# A nanobody against a Venatoribacter cucullus helicase

The target is a helicase from Venatoribacter cucullus, or possibly one domain of it: MKFPLLLWALSLLMKKAARNNPDFRKQLEGKDFAFQLQTADGGIVRQFVVANNSIRSKRKAHSNPAFTISFKNADTGLRILTSKDKNAFMRAIQEKDIAISGDLSLVMWFQSVSKYLKPSKKK

The starting binder is a nanobody (VHH): QVQLVESGGGLVQPGGSLRLSCAASGFFGGIESAYWVRQAPGKGPEWLSHMDLILGRTKYTDSVKGRFTISRDNAKNTLYLQMNSLKPDDTAVYYCVALDSRYGGRLYWGQGTQVTVSS

In silico complex, binder last:
């Protein structure tokens, strides 16, 4: 799967969770910000706008994202975003596979909501 | 380039206290905010505390509010996290993070220091 397609699929998963998952909708309450996922060379970029208990997304840089995560390259982005290892994020930071700018509390929010974007066991 | 080095981690008994330090080297004048983040075994990373170095305001996540205190010694370019009333659930690697306003708000991360609260 190519990284631009993964970012597009992520946008669909977030929109679906916003419509269908009450626990995820609770995480959207009161949020009004944009964030951006991209490659460091600027070749791949996607913005995500969290507002009005919903998600919008475009394959385009945002003029004022609250945070940006820049992946070293597309293969690295694919590997990190599809990893099920809870240590992957901090390891990626330590190994300089990602660089982050902006509001750290919202970065941590993004990391914490990833659990709602995956199938969970019933109960 | 900003470099952050955490120290002061170790083994401590429940109810004990520990003070973490984060020494910053390299560029000083552009740091806008400082943070503490931890990652416990088997869990994702958790934001703990924020200090706005321009306005002097501090914020804490609920799980540490009242027990942990973020502070800074400007003369030594050092960030601190005072941790009191420690619990086994506080066992984690602790990272300091600095927000540099100069290059689009880049976050710089330390390599972490281990804190273990046991027996």
């Amino acid at each position: 799967m190519k990284f631009p397609l993964l970012l597009w699929a992520l946008s669909l998963l977030m929109k679906k969770a916003a419509r269908n998952n009450p626990d995820f909708r609770k995480q959207l309450e009161g949020k009004d910000f944009a964030f951006q996922l991209q490659t460091a060379d600027g070749g791949i970029v996607r913005q995500f706008v969290v507002a009005n208990n919903s998600i919008r997304s475009k394959r385009k840089a945002h003029s004022n994202p609250a945070f940006t995560i820049s992946f070293k390259n597309a293969d690295t982005g694919l590997r990190i975003l599809t990893s099920k290892d809870k240590n992957a994020f901090m390891r990626a930071i330590q190994e300089k596979d990602i660089a982050i700018s902006g509001d750290l509390s919202l970065v941590m929010w993004f990391q914490s909501v990833s659990k709602y974007l995956k199938p969970s066991k019933k109960k | 380039q900003v470099q952050l080095v955490e120290s002061g981690g170790g083994l401590v008994q429940p109810g004990g206290s520990l003070r973490l330090s984060c020494a910053a080297s390299g560029f000083f004048g552009g740091i806008e905010s400082a943070y503490w983040v931890r990652q416990a075994p088997g869990k994702g990373p958790e934001w703990l505390s924020h200090m706005d170095l321009i306005l002097g305001r501090t914020k804490y996540t609920d799980s540490v509010k009242g027990r942990f205190t973020i502070s800074r010694d400007n003369a030594k370019n050092t960030l601190y996290l005072q941790m009191n009333s420690l619990k086994p659930d506080d066992t984690a690697v602790y990272y300091c993070v600095a927000l540099d306003s100069r290059y689009g708000g880049r976050l710089y991360w330390g390599q972490g220091t281990q804190v273990t609260v046991s027996s």

Numbering runs sequentially along each chain, without an antibody scheme. The target site combines helical residues, including the nonpolar M90, I93, L104 and M108, with strand residues I100 and S101 and the loop at G102.

The binder covers the helices largely with its framework: P45, W47, Y95 and W109 pack against them, while Q39 and G110 supply hydrogen bonds. Its third complementarity-determining region (CDR3) follows the target strand, and Y35 of CDR1 reaches target L104.

All structures and binding effects described here are computed predictions, not measurements. Each mutant is made from and compared with the baseline, the best design so far. Edits always refer to binder residues.

## The patch around target L104

The first mutant combines Y35→T and L107→I. Both original residues rest against target L104, and L107 also holds target I100 through packing and a backbone hydrogen bond. The result is a large predicted loss, with no reliable binding orientation. Both replacements branch close to the backbone and may cover the patch poorly, though their effects cannot be separated.

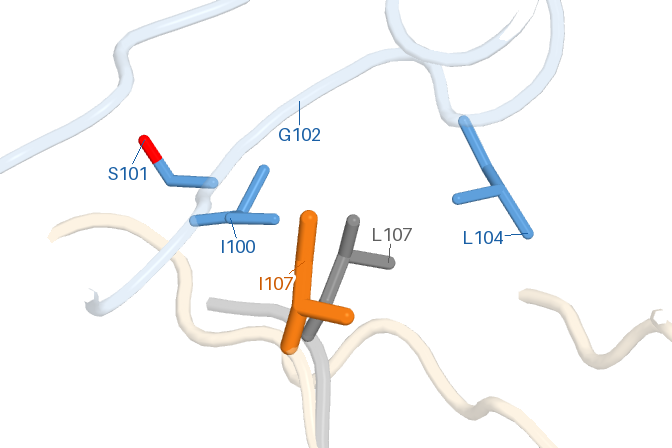
L107→I, overlaid on the baseline pose near target I100, S101, G102 and L104, with the old side chain gray, the new one orange and target residues blue. Throughout, dashed lines are the polar contacts of just the one model drawn; the text counts only contacts that most of the models share.

Next come Y35→F, V97→Y, G105→L and R106→V. Y35 and V97 touch target L104, G105 bonds to the backbone of target G102, and R106 grazes the strand. Predicted affinity falls sharply. The complex is too uncertain to assign contacts, but larger side chains at binder positions 97 and 105 could crowd the interface.

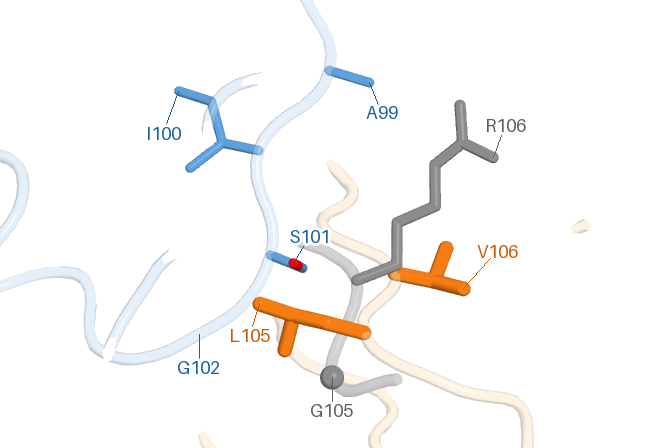
G105→L and R106→V, overlaid on the baseline pose beside target A99 through G102.

Y35→N and V97→T replace two side chains that lie against target L104. This mutant is predicted to bind much more weakly and cannot be placed with confidence. A leucine side chain offers no hydrogen-bond partner, so burying polar groups against it probably costs more than it returns.

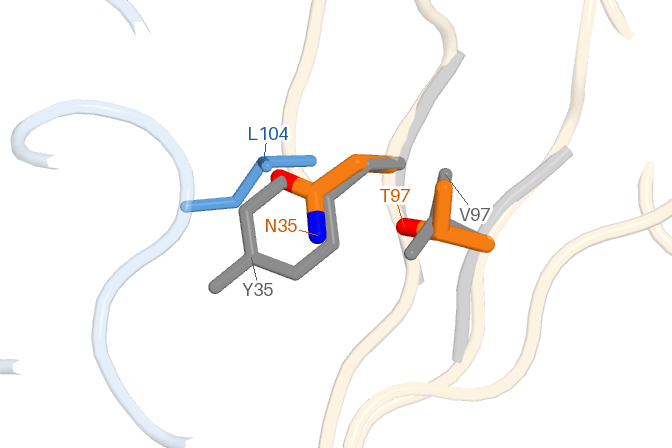
Y35→N and V97→T beside target L104.

Y35→I, V97→N, L99→T and L107→R alter three neighbors of target L104, along with L99, which brushes target G102. Together they are expected to reduce affinity greatly. No dependable arrangement emerges, plausibly because an amide and a charge now occupy positions that faced nonpolar surface.

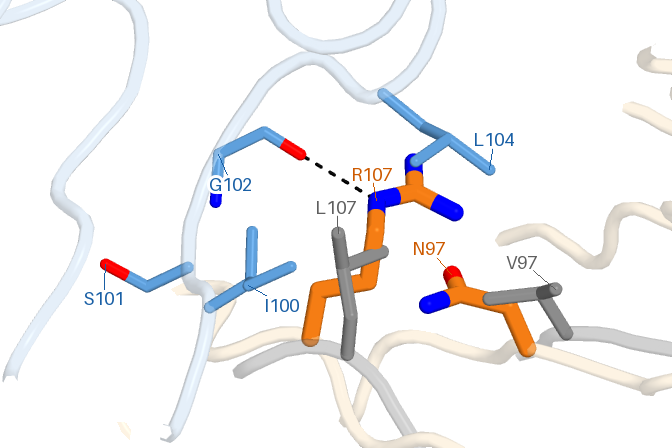
L107→R and V97→N near target I100, S101, G102 and L104.

V97→I and L107→E keep Y35 while changing the CDR3 contacts with target L104 and I100. Predicted affinity drops steeply, and the binding geometry is unresolved. Isoleucine adds only one carbon, so the charged glutamate is the likelier cause, although neither edit is tested alone.

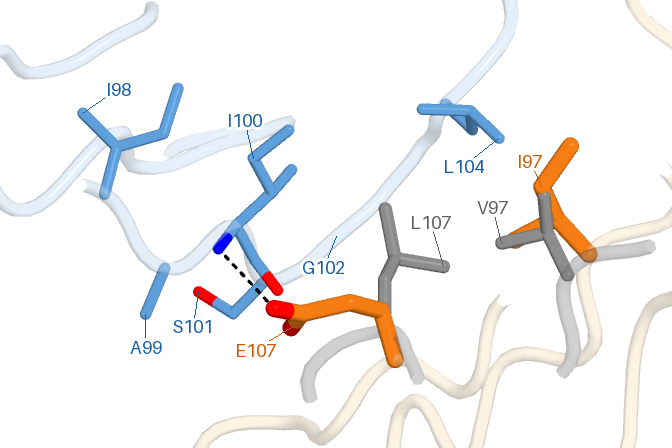
L107→E and V97→I beside target I98 through G102 and L104.

Another mutant carries L99→V, G104→A, R106→K and L107→R. The first three original residues only skim the target, whereas L107 sits against target I100 and L104. A large predicted loss follows, without a trustworthy model of the complex. The other edits are chemically mild, which again casts suspicion on a charge at binder position 107.

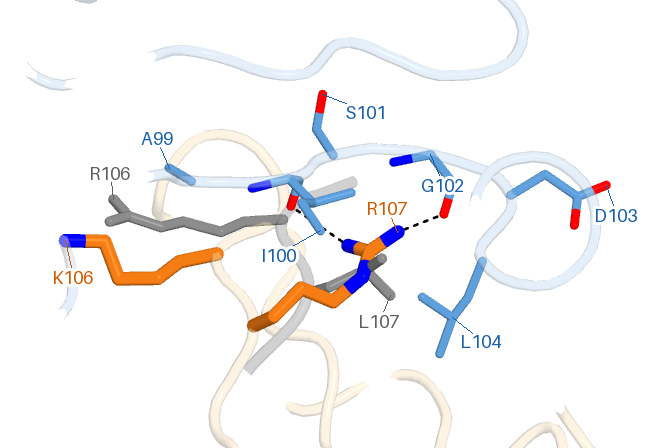
L107→R and R106→K beside target A99 through L104.

## CDR2 and the CDR3 backbone

L53→F and I54→S change CDR2 residues that have no persistent contact with the target. Predicted affinity is essentially unchanged, and the starting design remains the baseline. The new residues make no lasting contact either, which probably explains why changes in size and polarity matter so little here.

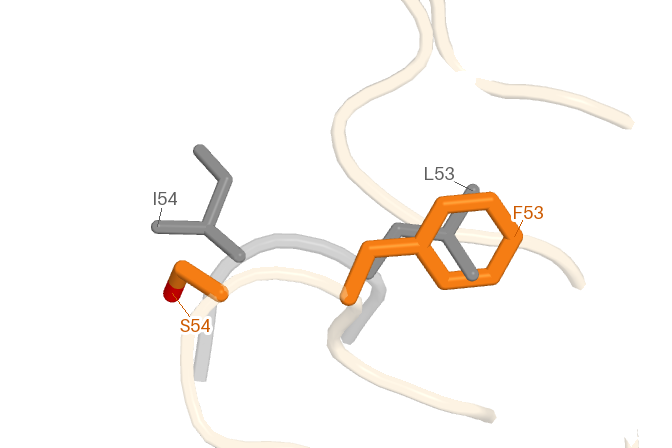
L53→F and I54→S, with no target residue close enough to draw.

G30→S, L55→T, L99→A and G105→D span all three CDRs. G30 and L55 lack stable contacts, L99 brushes target G102, and G105 bonds to that residue's backbone. The mutant is predicted to bind more tightly and becomes the baseline, carrying all four edits forward. D105 keeps the backbone bond, while S30, T55 and A99 have no regular target partner. Replacing glycines may steady the loops, but the contacts do not explain the gain.

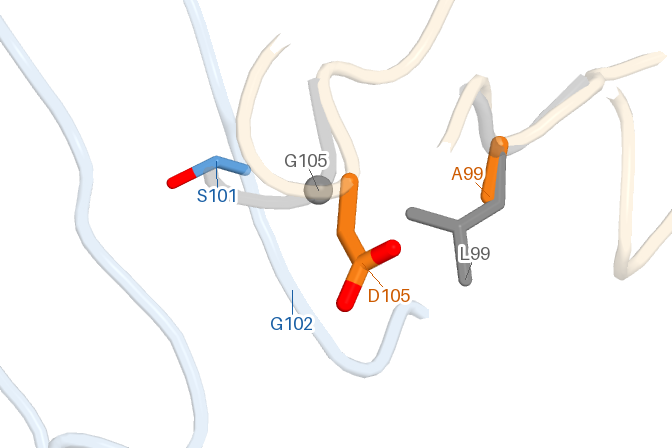
G105→D and L99→A near target S101 and G102.

R106→Q and L107→T change a residue that grazes the strand and its neighbor, which packs against target I100 and L104. The predicted loss is large. Q106 still grazes the strand, and T107 retains its contacts with target I100, even adding a hydrogen bond to that backbone. However, it no longer packs against target L104, and binder D105 loses its bond to target G102. The extra hydrogen bond apparently cannot make up for leucine's reach.

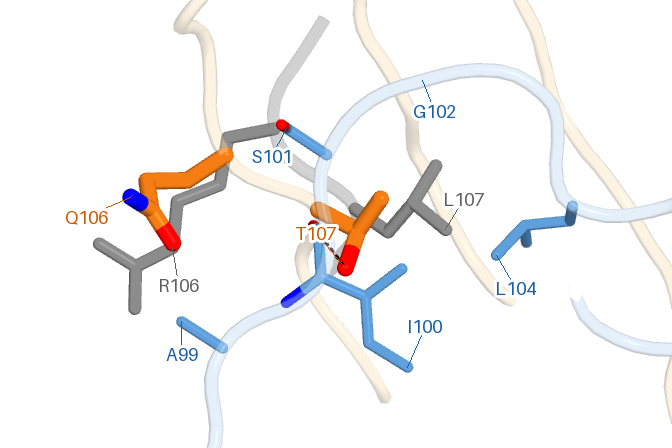
L107→T and R106→Q beside target A99 through G102 and L104.

## Binder Y35 and the CDR3 rim

Y35→L and R106→N replace the ring against target L104 and a light contact with the strand. The pair is expected to reduce affinity severely, and the binder's placement becomes uncertain. Leucine is nonpolar, so hydrophobicity alone may be insufficient at binder position 35, though R106→N could also contribute.

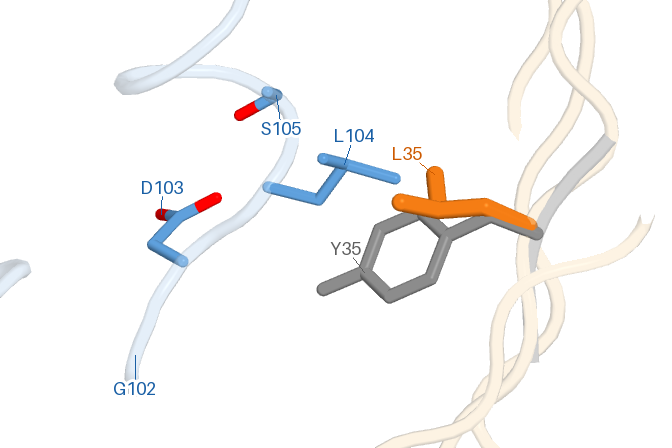
Y35→L, overlaid on the baseline pose near target G102 through S105.

The next edits are Y35→H, G104→A, D105→Y and R106→T. Y35 meets target L104, D105 bonds to target G102, and the other two lightly touch the strand. Predicted binding is far weaker, with no clear docking arrangement. Histidine's smaller, more polar ring may fit poorly, as may a bulky residue at binder position 105.

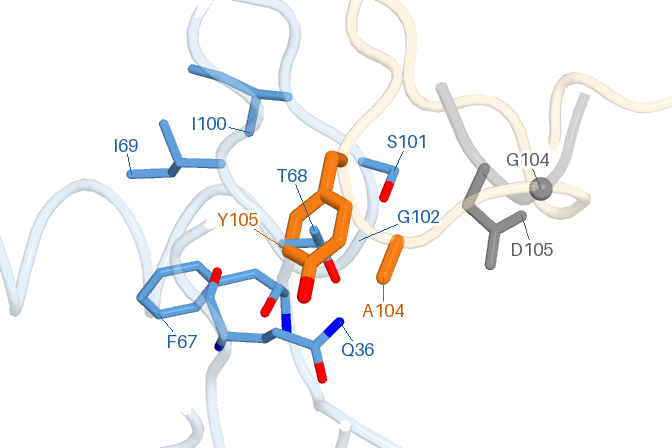
D105→Y and G104→A, overlaid on the baseline pose near target Q36, F67 through I69 and I100 through G102.

Y35→F removes the hydroxyl from the ring against target L104, while G104→T adds a side chain where the binder skims target S101 and G102. Predicted affinity falls a long way, and no reliable contacts can be read. Either the hydroxyl matters or the loop cannot accommodate a branched threonine, or perhaps both.

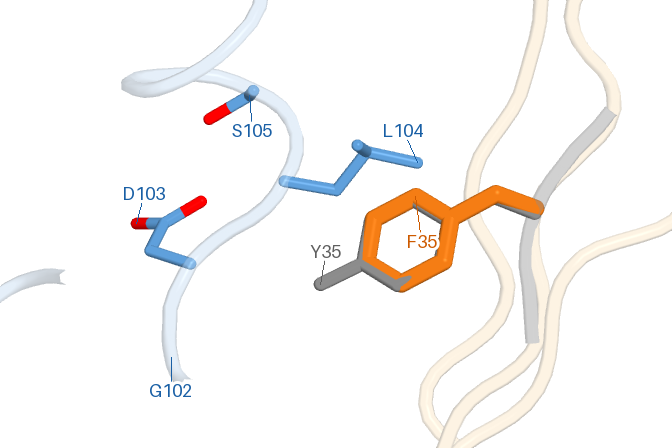
Y35→F, overlaid on the baseline pose beside target G102 through S105.

## Along the target strand

D52→K reverses a CDR2 charge with no stable target contact, and R106→Q removes a charge that grazes target A99, I100 and S101. The pair gives a predicted gain, and both edits enter the baseline. K52 has no steady partner and Q106 only brushes target I100 and S101, so the contacts leave the gain unexplained. Since Q106 is acceptable here, L107→T probably caused the predicted loss when those two edits were paired.

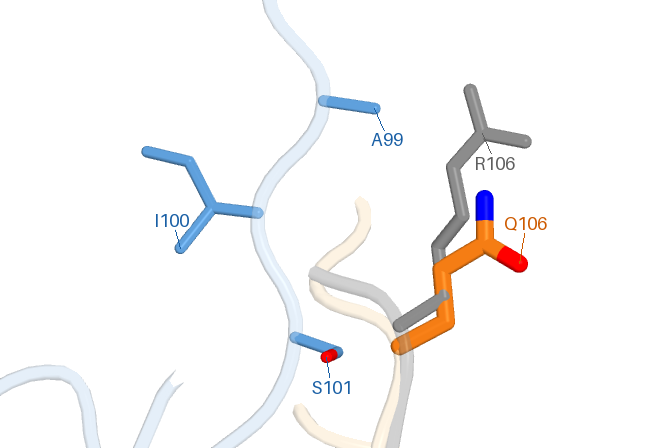
R106→Q beside target A99, I100 and S101.

G29→F, K52→I, D105→G and L107→F change two residues without regular contacts and the two that bond to the backbones of target G102 and I100. This mutant is predicted to bind far more weakly. F29 and I52 remain unengaged, while F107 spreads over target I100, S101, G102 and L104. Both backbone bonds disappear, as does the baseline's packing of binder V37 against target M108. The larger ring may push CDR3 out of register, perhaps helped by the flexible glycine.

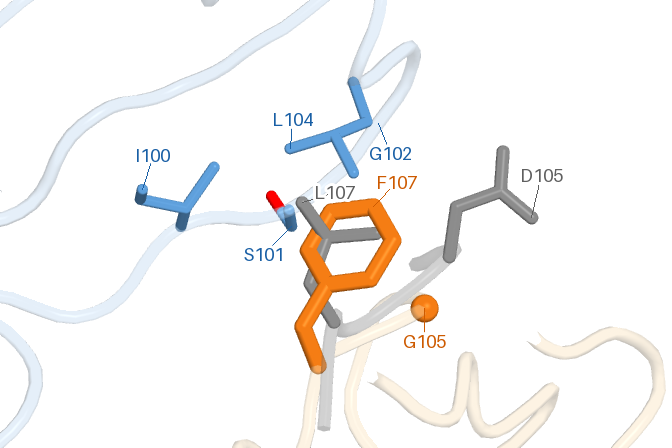
L107→F and D105→G near target I100, S101, G102 and L104.

D105→Q and L107→V address the same two backbone-bonded positions, opposite target G102 and I100. The outcome is a large predicted loss, with no convincing orientation on the target. Valine resembles threonine in shape and may likewise be too short to reach target L104, although the glutamine's part is unknown.

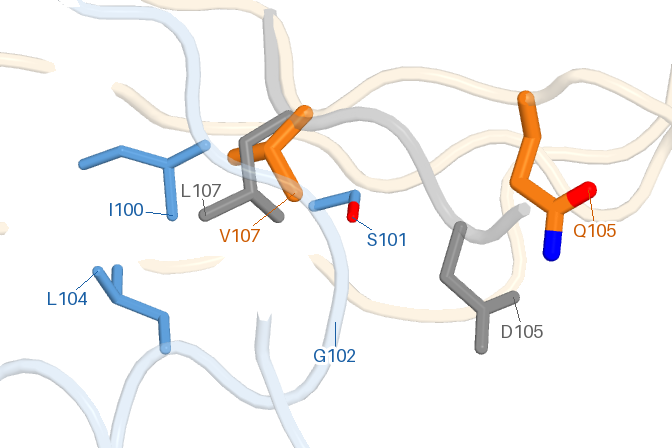
L107→V and D105→Q, overlaid on the baseline pose near target I100, S101, G102 and L104.

G104→P and D105→Y replace the glycine skimming target S101 and G102 and the aspartate bonded to target G102. They are expected to reduce affinity markedly, and the modelled complex is unreliable. Proline restricts backbone angles and tyrosine adds bulk, so either could distort the loop where it meets the target.

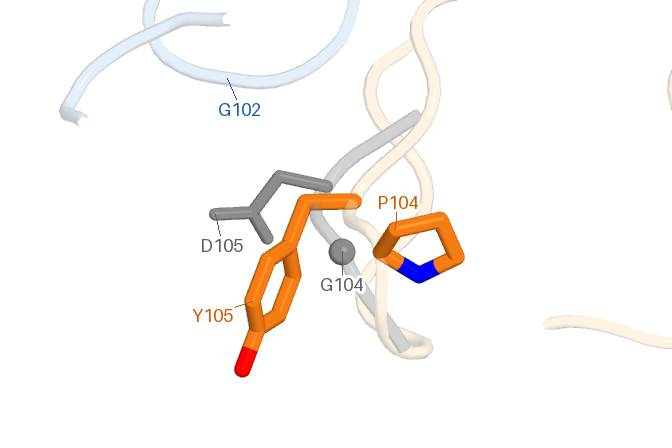
D105→Y and G104→P beside target G102.

G104→Q and D105→N put amide side chains on those same neighbors of target G102. Predicted affinity rises, and both edits join the baseline. Q104 touches target S101 and G102 only lightly, and N105 preserves the backbone bond. The unchanged contacts offer no explanation, but asparagine, like glycine and aspartate, readily adopts turn conformations and may suit this loop.

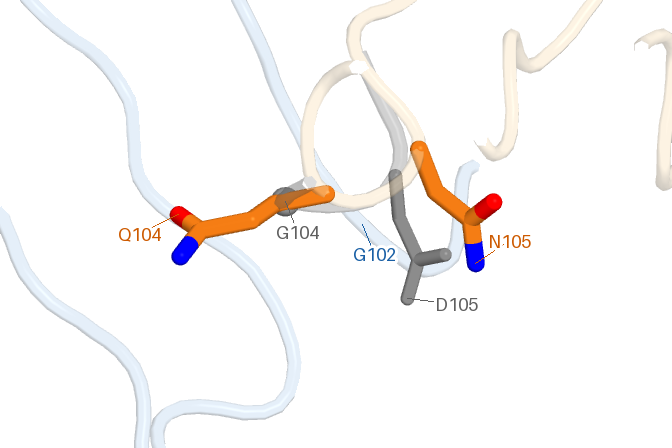
D105→N and G104→Q beside target G102.

## The whole interface

That mutant is the best design overall: QVQLVESGGGLVQPGGSLRLSCAASGFFGSIESAYWVRQAPGKGPEWLSHMKLITGRTKYTDSVKGRFTISRDNAKNTLYLQMNSLKPDDTAVYYCVAADSRYQNQLYWGQGTQVTVSS

Relative to the start, it carries G30→S, D52→K, L55→T, L99→A, G104→Q, G105→N and R106→Q. It is predicted to bind much more tightly than the starting design, and its interface is modelled with confidence.

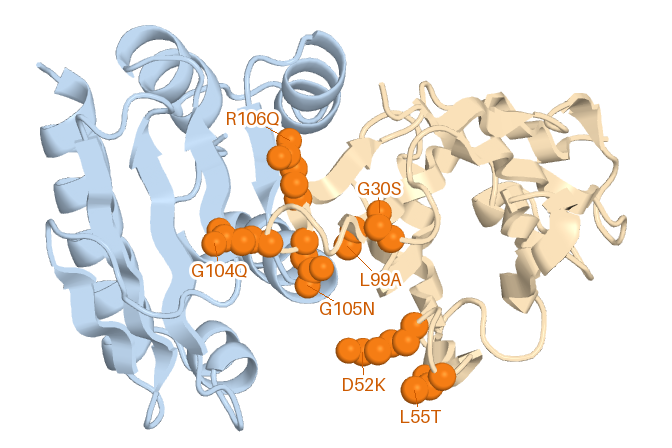
The final complex, with the target pale blue, the binder pale orange and side chains that differ from the start shown as orange spheres.

The predictions favor keeping binder Y35, V97 and L107 around target L104: a tyrosine ring, a compact nonpolar side chain, and a leucine that also reaches target I100. Every mutant that changes one of them shows a large predicted loss, even with conservative replacements, although none changes alone.

The favored designs also retain the framework contacts. In the final model, binder V37, P45, W47, Y95 and W109 cover the helical surface around target M90 and M108, Q39 bonds to target K86 and N87, and G110 bonds to target Q94. These positions are never edited, so their tolerance is unknown.

Along the strand, the predictions favor intact backbone bonds from binder 105 to target G102 and from binder 107 to target I100. A small, turn-compatible residue such as asparagine suits binder position 105, with glutamines accepted on either side. The predicted gains come from grouped edits at this rim and outside the interface. The changes to avoid are polar or charged replacements facing target L104, a shorter, β-branched or aromatic residue at binder 107, bulky residues at binder 105, and probably proline or threonine at binder 104.